# Side-chain replacements in a nanobody against a DUF2750 domain-containing protein

The starting design is a 125-residue nanobody (VHH) that meets its target, a DUF2750 domain-containing protein, through all three CDR loops. All structures and binding effects described here are computed, and none has been measured.

Target sequence: MSTVEIEVANFYREVAQTQTIWSIKDDVGFPAPIGGKGKRAMPFWSSKARAAEEIANVPSFKGFEPVAIAWDVFTQQMLPGMERDGLLAGVNWSSITAVSVDVTPSELKASVEQAVQQ

Starting design: QVQLQESGGGTVQPGGSLKLSCSAAPELTLRGLGVGWFRQAPGQEREFVAGIGAGTGNTYYADSVKGRFTISRDNAMNAVYLQMNSVKAEDTAVYYCAANEFGFWYENPEDYDYWGQGTQVTVSS

Predicted starting complex, target first:
Amino acid sequence: MSTVEIEVANFYREVAQTQTIWSIKDDVGFPAPIGGKGKRAMPFWSSKARAAEEIANVPSFKGFEPVAIAWDVFTQQMLPGMERDGLLAGVNWSSITAVSVDVTPSELKASVEQAVQQ
Amino acid sequence: QVQLQESGGGTVQPGGSLKLSCSAAPELTLRGLGVGWFRQAPGQEREFVAGIGAGTGNTYYADSVKGRFTISRDNAMNAVYLQMNSVKAEDTAVYYCAANEFGFWYENPEDYDYWGQGTQVTVSS
Repeated sequence: MSTVEIEVANFYREVAQTQTIWSIKDDVGFPAPIGGKGKRAMPFWSSKARAAEEIANVPSFKGFEPVAIAWDVFTQQMLPGMERDGLLAGVNWSSITAVSVDVTPSELKASVEQAVQQ
Repeated sequence: QVQLQESGGGTVQPGGSLKLSCSAAPELTLRGLGVGWFRQAPGQEREFVAGIGAGTGNTYYADSVKGRFTISRDNAMNAVYLQMNSVKAEDTAVYYCAANEFGFWYENPEDYDYWGQGTQVTVSS
């Protein structure tokens, strides 16, 4: 399996296990940079350490802090808002390992819930 | 504790205009928050009027106000506004602003973390 495939699989498994999804936030809110094909994506990570590493390596994330989001809060509040605004979700983005996968919020939810069943 | 404050309410004639403001305490920065305006007329439940998101600034309006009201944001003033044009008697209500941490607007009042105390708008001839 490629590094990308491994990190995406780790994302779903780790979020399922911890019931926690990580993002980053500053005093202006959650970032949603424009990614490939011109679609905006909010970044998420399966661990605090992964989020902190990307903050340290991406100059435009200077000033952001990792934030834990309970899985039920993500699915009940963030996900509906992201879908309404047409936002994608970034999955374990890493400038170091070149992970840049974006999925729909619904795809993210379904994949995590499938991992819970395992 | 109240962290939002509405202002600009008052009496206006049918067909007139009024501009409401929602400002925040210094420790609460509105530019990263989703903001909604709600209203409650006497004997009615609180209803959604308009919302604005933090990200793209997407706006949404209840059908009863679409085309007449405009929601906007001024990040330099740390404020959100509701411009009310072509007002009708049915617009008479206490108007509330509300904000949430995720940066999205929602029609459900339970999805908001912060609320103001309200400002009265009265439309009368």

Residues are numbered sequentially along each chain, without an antibody numbering scheme. In CDR1, Arg31 lies against target Val28, and Gly32 forms a main-chain hydrogen bond with the same residue. In CDR2, Thr56 rests on target Arg40 and Asn58 hydrogen-bonds to target Asp85. CDR3 runs from a salt bridge between Glu101 and target Lys25 to a largely helical surface, which it covers with the aromatic residues Phe102, Phe104, Trp105 and Tyr106.

Each round makes one replacement in the working design, the best design up to that point, and is compared with it.

## Round 1: N58I

N58I, in CDR2, is predicted to weaken binding. Asn58 hydrogen-bonds to target Asp85, whereas the isoleucine variant cannot be placed on the target with confidence. A branched hydrocarbon is probably a poor neighbour for a carboxylate. Asn58 stays.

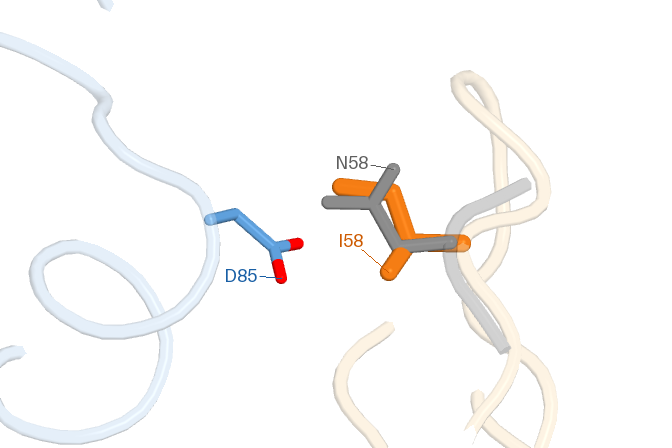
N58I beside target Asp85, with the old side chain in gray, the new one in orange and target residues in blue. Only one of the repeated predictions is pictured each time, with dashes for its possible hydrogen bonds; the text goes by what most predictions agree on, which may be fewer bonds.

## Round 2: G32R

Replacing Gly32 of CDR1 with arginine is predicted to weaken binding sharply. The glycine brings its backbone close enough to hydrogen-bond with that of target Val28, and with arginine no reliable complex emerges. So close an approach may leave little room for a large side chain, and glycine is kept.

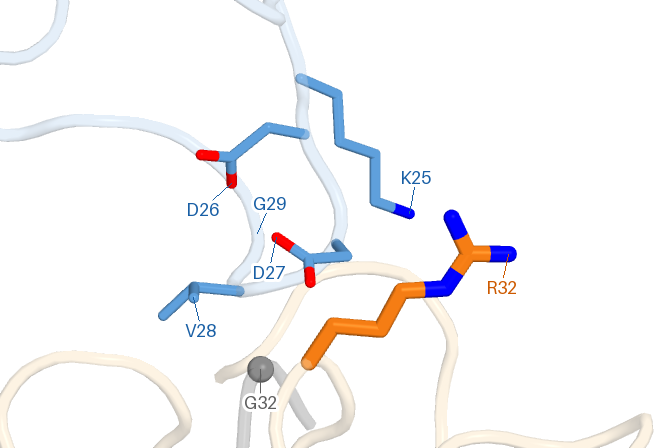
G32R with the target segment from Lys25 to Gly29.

## Round 3: W105L

Weaker binding is predicted for W105L in CDR3. Like tryptophan, leucine lies against target Arg84 and makes a backbone hydrogen bond to it. Nearby, binder Tyr60 gains contact with Arg84, while binder Phe104 picks up target Met42 and Met78 but leaves Asp85.

These shifts do not clearly explain the result. The broad indole ring may cover an arginine better than leucine can, with a possible cation–π contribution. Trp105 is retained.

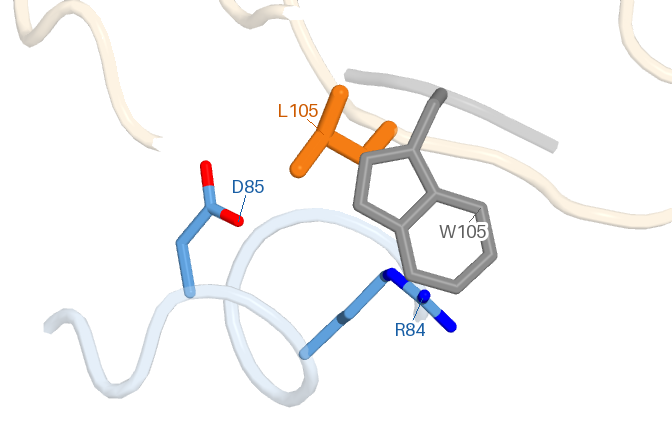
W105L with target Arg84 and Asp85.

## Round 4: F104L

F104L, also in CDR3, is predicted to weaken binding substantially. Phe104 sits against target Gly81, Met82, Asp85 and Leu87, but the leucine variant has no dependable binding mode. A glycine in a helix leaves an open patch that a flat ring can cover, and leucine may lack the shape and reach to do so. Phenylalanine stays.

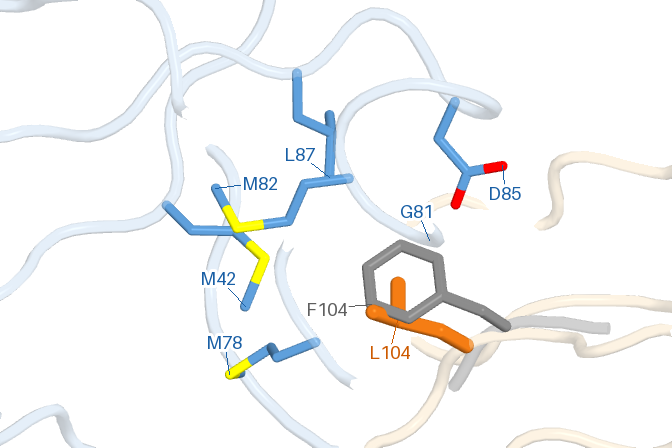
F104L with target Met42, Met78, Gly81, Met82, Asp85 and Leu87.

## Round 5: F102P

Proline at position 102 is predicted to weaken binding greatly. The original phenylalanine reaches into a mostly nonpolar patch formed by target Phe30, Val73, Gln77 and Met78, and after the replacement the docking becomes uncertain. Proline is probably too short to fill this space, and it also restricts the CDR3 backbone. It is not adopted.

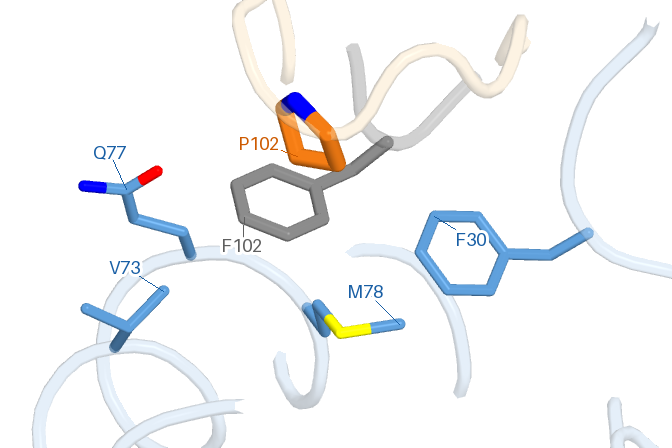
F102P with target Phe30, Val73, Gln77 and Met78.

## Round 6: N58D

N58D leaves predicted binding essentially unchanged. The hydrogen bond from Asn58 to target Asp85 gives way to a close approach of like charges, while binder Glu101 gains a backbone hydrogen bond to target Lys25.

The expected repulsion carries no evident net cost, perhaps because the new bond offsets it. Taken with N58I, this suggests that a small polar side chain matters more here than the particular hydrogen bond. The working design keeps Asn58.

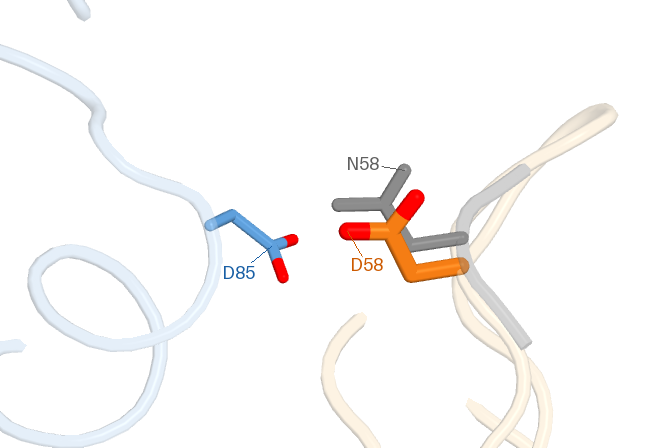
N58D beside target Asp85.

## Round 7: Y106I

For Y106I in CDR3, the prediction is much weaker binding. Tyr106 lies along target Gln77 and hydrogen-bonds to its backbone, whereas the isoleucine variant finds no well-defined position on the target. Isoleucine is hydrophobic but has neither the ring nor the hydroxyl, and either loss could matter. Tyrosine stays.

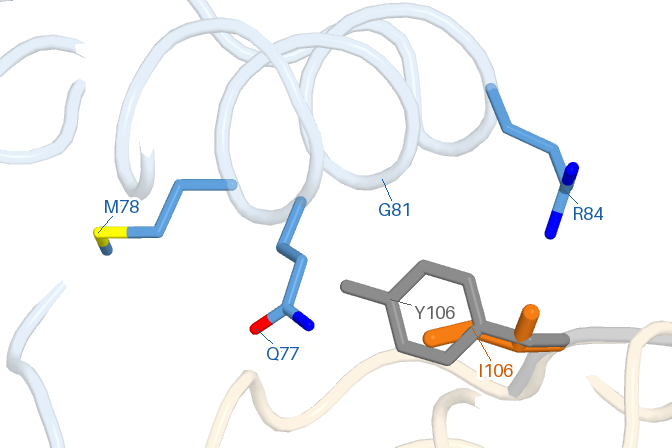
Y106I, laid onto the earlier design's pose, with target Gln77, Met78, Gly81 and Arg84.

## Round 8: Y106N

Y106N is predicted to weaken binding severely as well. Tyrosine's contacts with target Gln77 again give way to an uncertain complex. Asparagine can form hydrogen bonds, but it is much shorter and offers little surface. The two variants suggest that the site favors a long aromatic side chain with a polar tip. The working design is still the starting sequence.

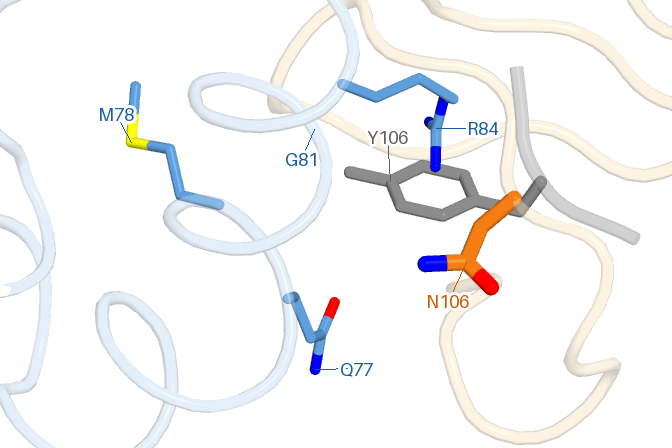
Y106N with target Gln77, Met78, Gly81 and Arg84.

## Round 9: E101F

E101F, in CDR3, is predicted to strengthen binding. The salt bridge from Glu101 to target Lys25 is lost, and phenylalanine instead nestles against Lys25, Phe30 and Val67. Binder Phe102 also gains contact with target Ile69, and binder Phe104 with target Met78.

A surface salt bridge often contributes little because its partners are well solvated when apart. Covering the lysine's aliphatic stem and its nonpolar neighbours is plausibly worth more. E101F enters the working design.

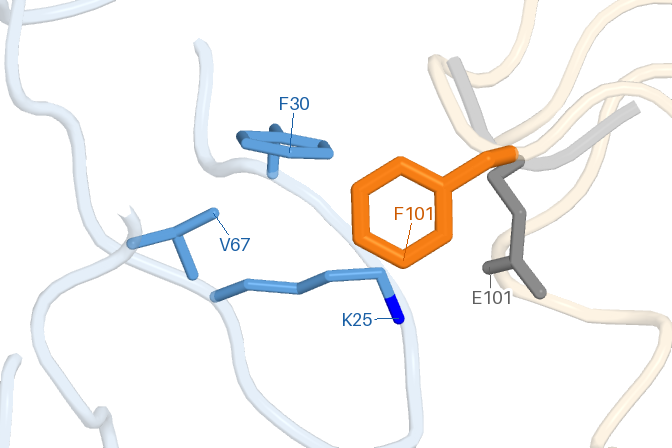
E101F with target Lys25, Phe30 and Val67.

## Round 10: G53S

Serine in place of Gly53 in CDR2 is predicted to strengthen binding. The glycine has no consistent contact with the target, while serine hydrogen-bonds to target Asp85. A small hydroxyl suits a carboxylate and seems to fit without disturbing other contacts. The working design now carries E101F/G53S.

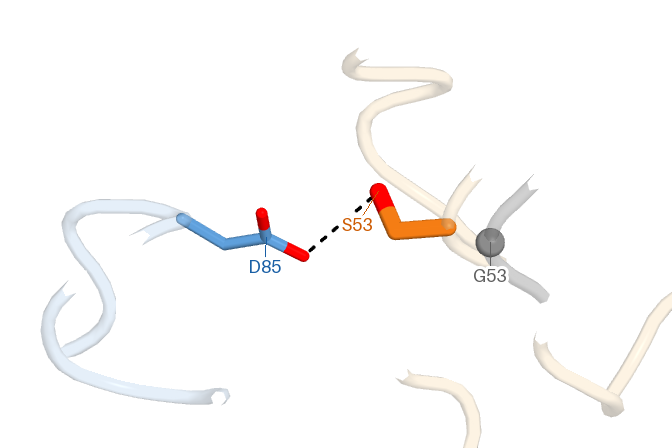
G53S beside target Asp85.

## Round 11: G55I

G55I, further along CDR2, is predicted to strengthen binding markedly. Gly55 only grazes target Arg40, but isoleucine makes a backbone hydrogen bond with it and packs against target Met42 and Leu87. Binder Thr56 gains contact with target Asp85 and Leu87, and binder Phe104 with Met42.

The new side chain appears to fill vacant hydrophobic space next to Phe104, joining the CDR2 and CDR3 contacts into one surface. The working design becomes E101F/G53S/G55I.

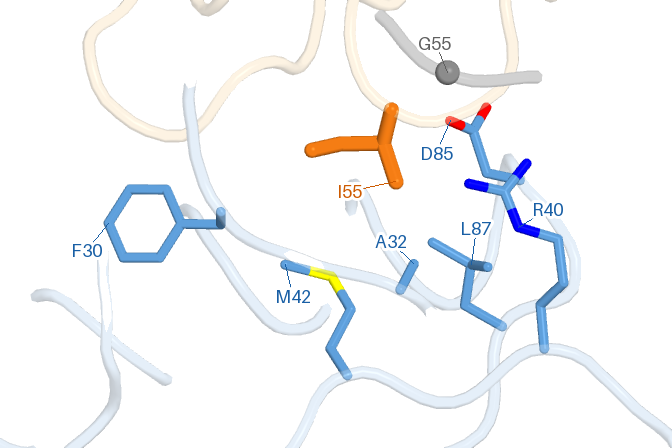
G55I with target Phe30, Ala32, Arg40, Met42, Asp85 and Leu87.

## Round 12: I55Y

Predicted binding stays about level with I55Y. Tyrosine preserves the backbone hydrogen bond to target Arg40 and the contacts with Met42 and Leu87, and it extends to target Ala32. Binder Thr29 gains contact with target Val28, but binder Thr56 loses Leu87 and binder Phe104 loses Met42.

The gains and losses seem to cancel, so the site apparently accepts aliphatic or aromatic bulk. Ile55 is kept.

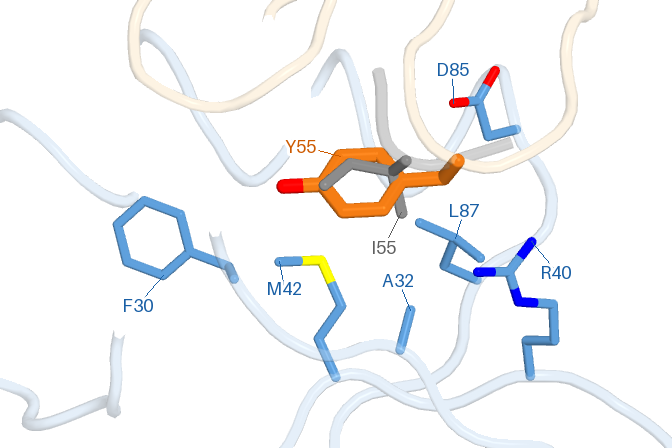
I55Y with target Phe30, Ala32, Arg40, Met42, Asp85 and Leu87.

## Round 13: T29R

T29R, in CDR1, makes no appreciable difference to predicted binding. Threonine scarcely reaches target Asp27, while arginine forms a salt bridge with it. At the edge of the interface, the attraction may only repay the cost of desolvating the charges and ordering a flexible side chain. Thr29 stays.

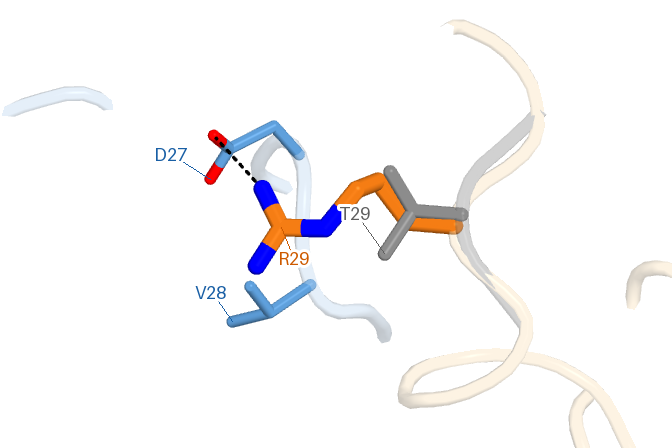
T29R with target Asp27 and Val28.

## Round 14: G32F

G32F is predicted to weaken binding by a wide margin. In the current working design, Gly32 only brushes target Val28 and Gly29. Phenylalanine adds contact with target Asp27 and Val28, but binder Arg31 loses its hold on Val28.

As with arginine at this position, bulk may disturb the way CDR1 meets the target loop, or the binder may need a backbone conformation that glycine adopts easily. Glycine is retained.

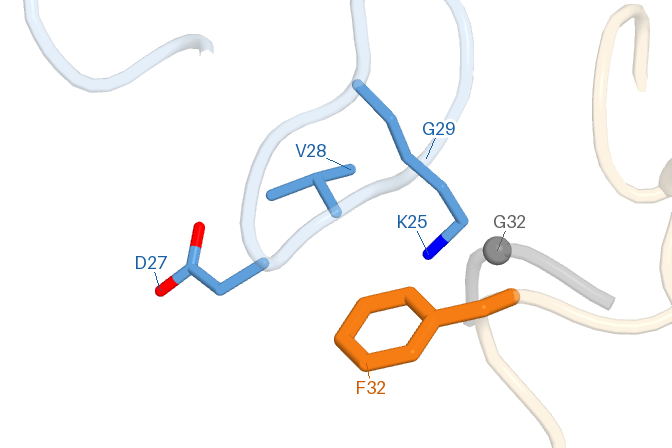
G32F with target Lys25, Asp27, Val28 and Gly29.

## Round 15: F104M

Methionine at position 104 is predicted to weaken binding considerably. It keeps the ring's contacts with target Met42, Met78, Gly81 and Met82 but not those with Asp85 and Leu87. The hydrogen bond that binder Asn100 now makes to target Gln77 disappears, as does the backbone bond between binder Trp105 and target Arg84. Binder Asp111 gains a backbone hydrogen bond to Gln77.

Since leucine also fares poorly, hydrophobicity alone seems insufficient. The rigid ring probably both spans the site and steadies the rest of CDR3. Phe104 stays.

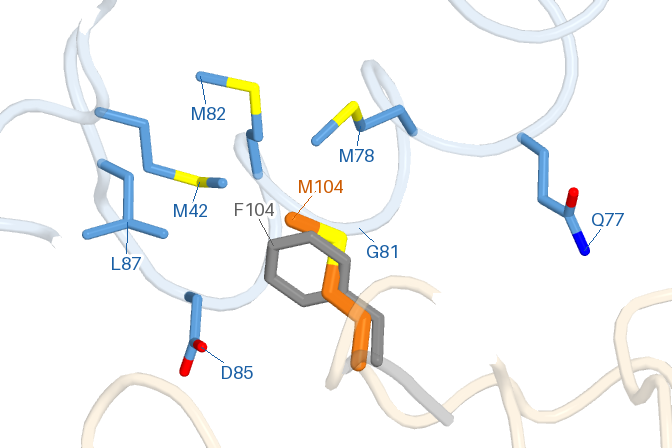
F104M with target Met42, Gln77, Met78, Gly81, Met82, Asp85 and Leu87.

## Round 16: S53Y

Much weaker binding is predicted for S53Y. Ser53 hydrogen-bonds to target Asp85, whereas the tyrosine variant yields no trustworthy arrangement of the two proteins. Tyrosine also has a hydroxyl, but its ring is probably too large for a space that accommodates glycine and serine. Serine is kept.

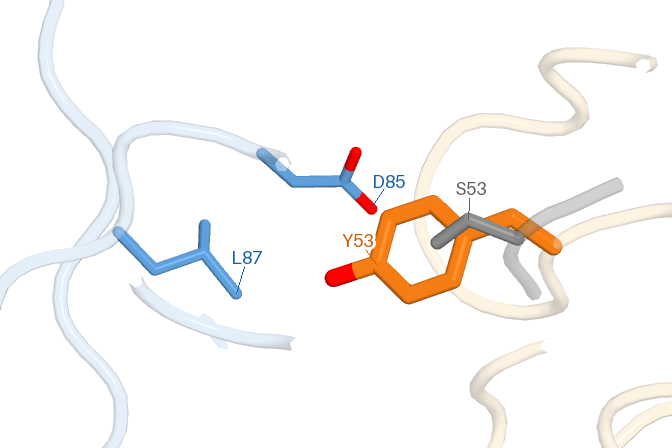
S53Y with target Asp85 and Leu87.

## Round 17: F102V

F102V is predicted to weaken binding. Valine still touches target Gln77 and Met78 but falls short of Phe30, Ile69 and Val73, which the phenylalanine reaches. Binder Asn100 loses its hydrogen bond to Gln77, while binder Asn58 gains contact with target Asp85. Like proline, valine appears too small for this patch, although its predicted penalty is milder. Phe102 remains.

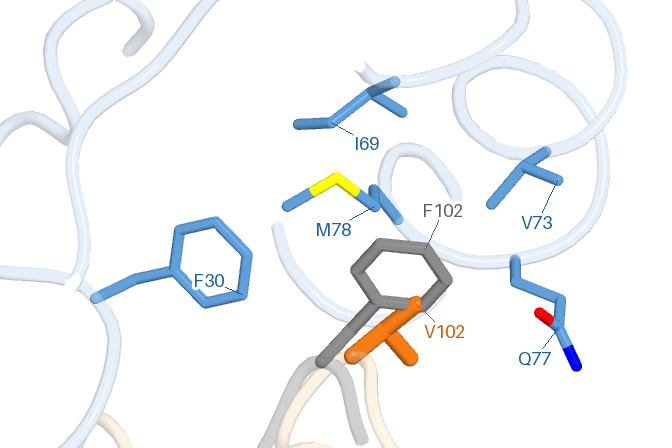
F102V with target Phe30, Ile69, Val73, Gln77 and Met78.

## The final design

The best design overall is G53S/G55I/E101F. It has a confidently modelled interface and is predicted to bind much more strongly than the starting design.

Final design: QVQLQESGGGTVQPGGSLKLSCSAAPELTLRGLGVGWFRQAPGQEREFVAGISAITGNTYYADSVKGRFTISRDNAMNAVYLQMNSVKAEDTAVYYCAANFFGFWYENPEDYDYWGQGTQVTVSS

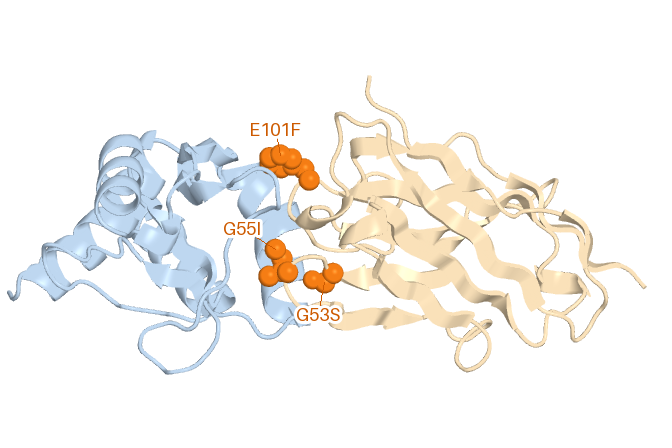
The whole final complex, with the target in pale blue, the binder in pale orange and the side chains that differ from the start as orange spheres.

## What the target wants from a binder

The predictions favor an aromatic CDR3 spread over the target's nonpolar surface. Phe101 covers target Lys25 and Phe30, and Phe102 reaches Phe30, Ile69, Val73, Gln77 and Met78. Phe104 spans the site from target Met42 and Met78 across Gly81 and Met82 to Asp85 and Leu87. Trp105 lies on target Arg84, and Tyr106 both packs against and hydrogen-bonds to target Gln77, which also bonds with binder Asn100.

In CDR2, they favor a sizeable hydrophobic side chain at position 55, either isoleucine or tyrosine, against target Met42 and Leu87. Small polar residues suit the surroundings of target Asp85: serine at 53, asparagine or aspartate at 58, and Thr56, which hydrogen-bonds to it in the final model.

The changes to avoid are bulk at binder positions 32 and 53, a hydrophobic residue such as isoleucine at 58, and non-aromatic substitutes at 102, 104, 105 and 106. Salt bridges appear to offer little here: adding one to target Asp27 leaves predicted binding unchanged, and trading the one to target Lys25 for aromatic packing is predicted to strengthen it.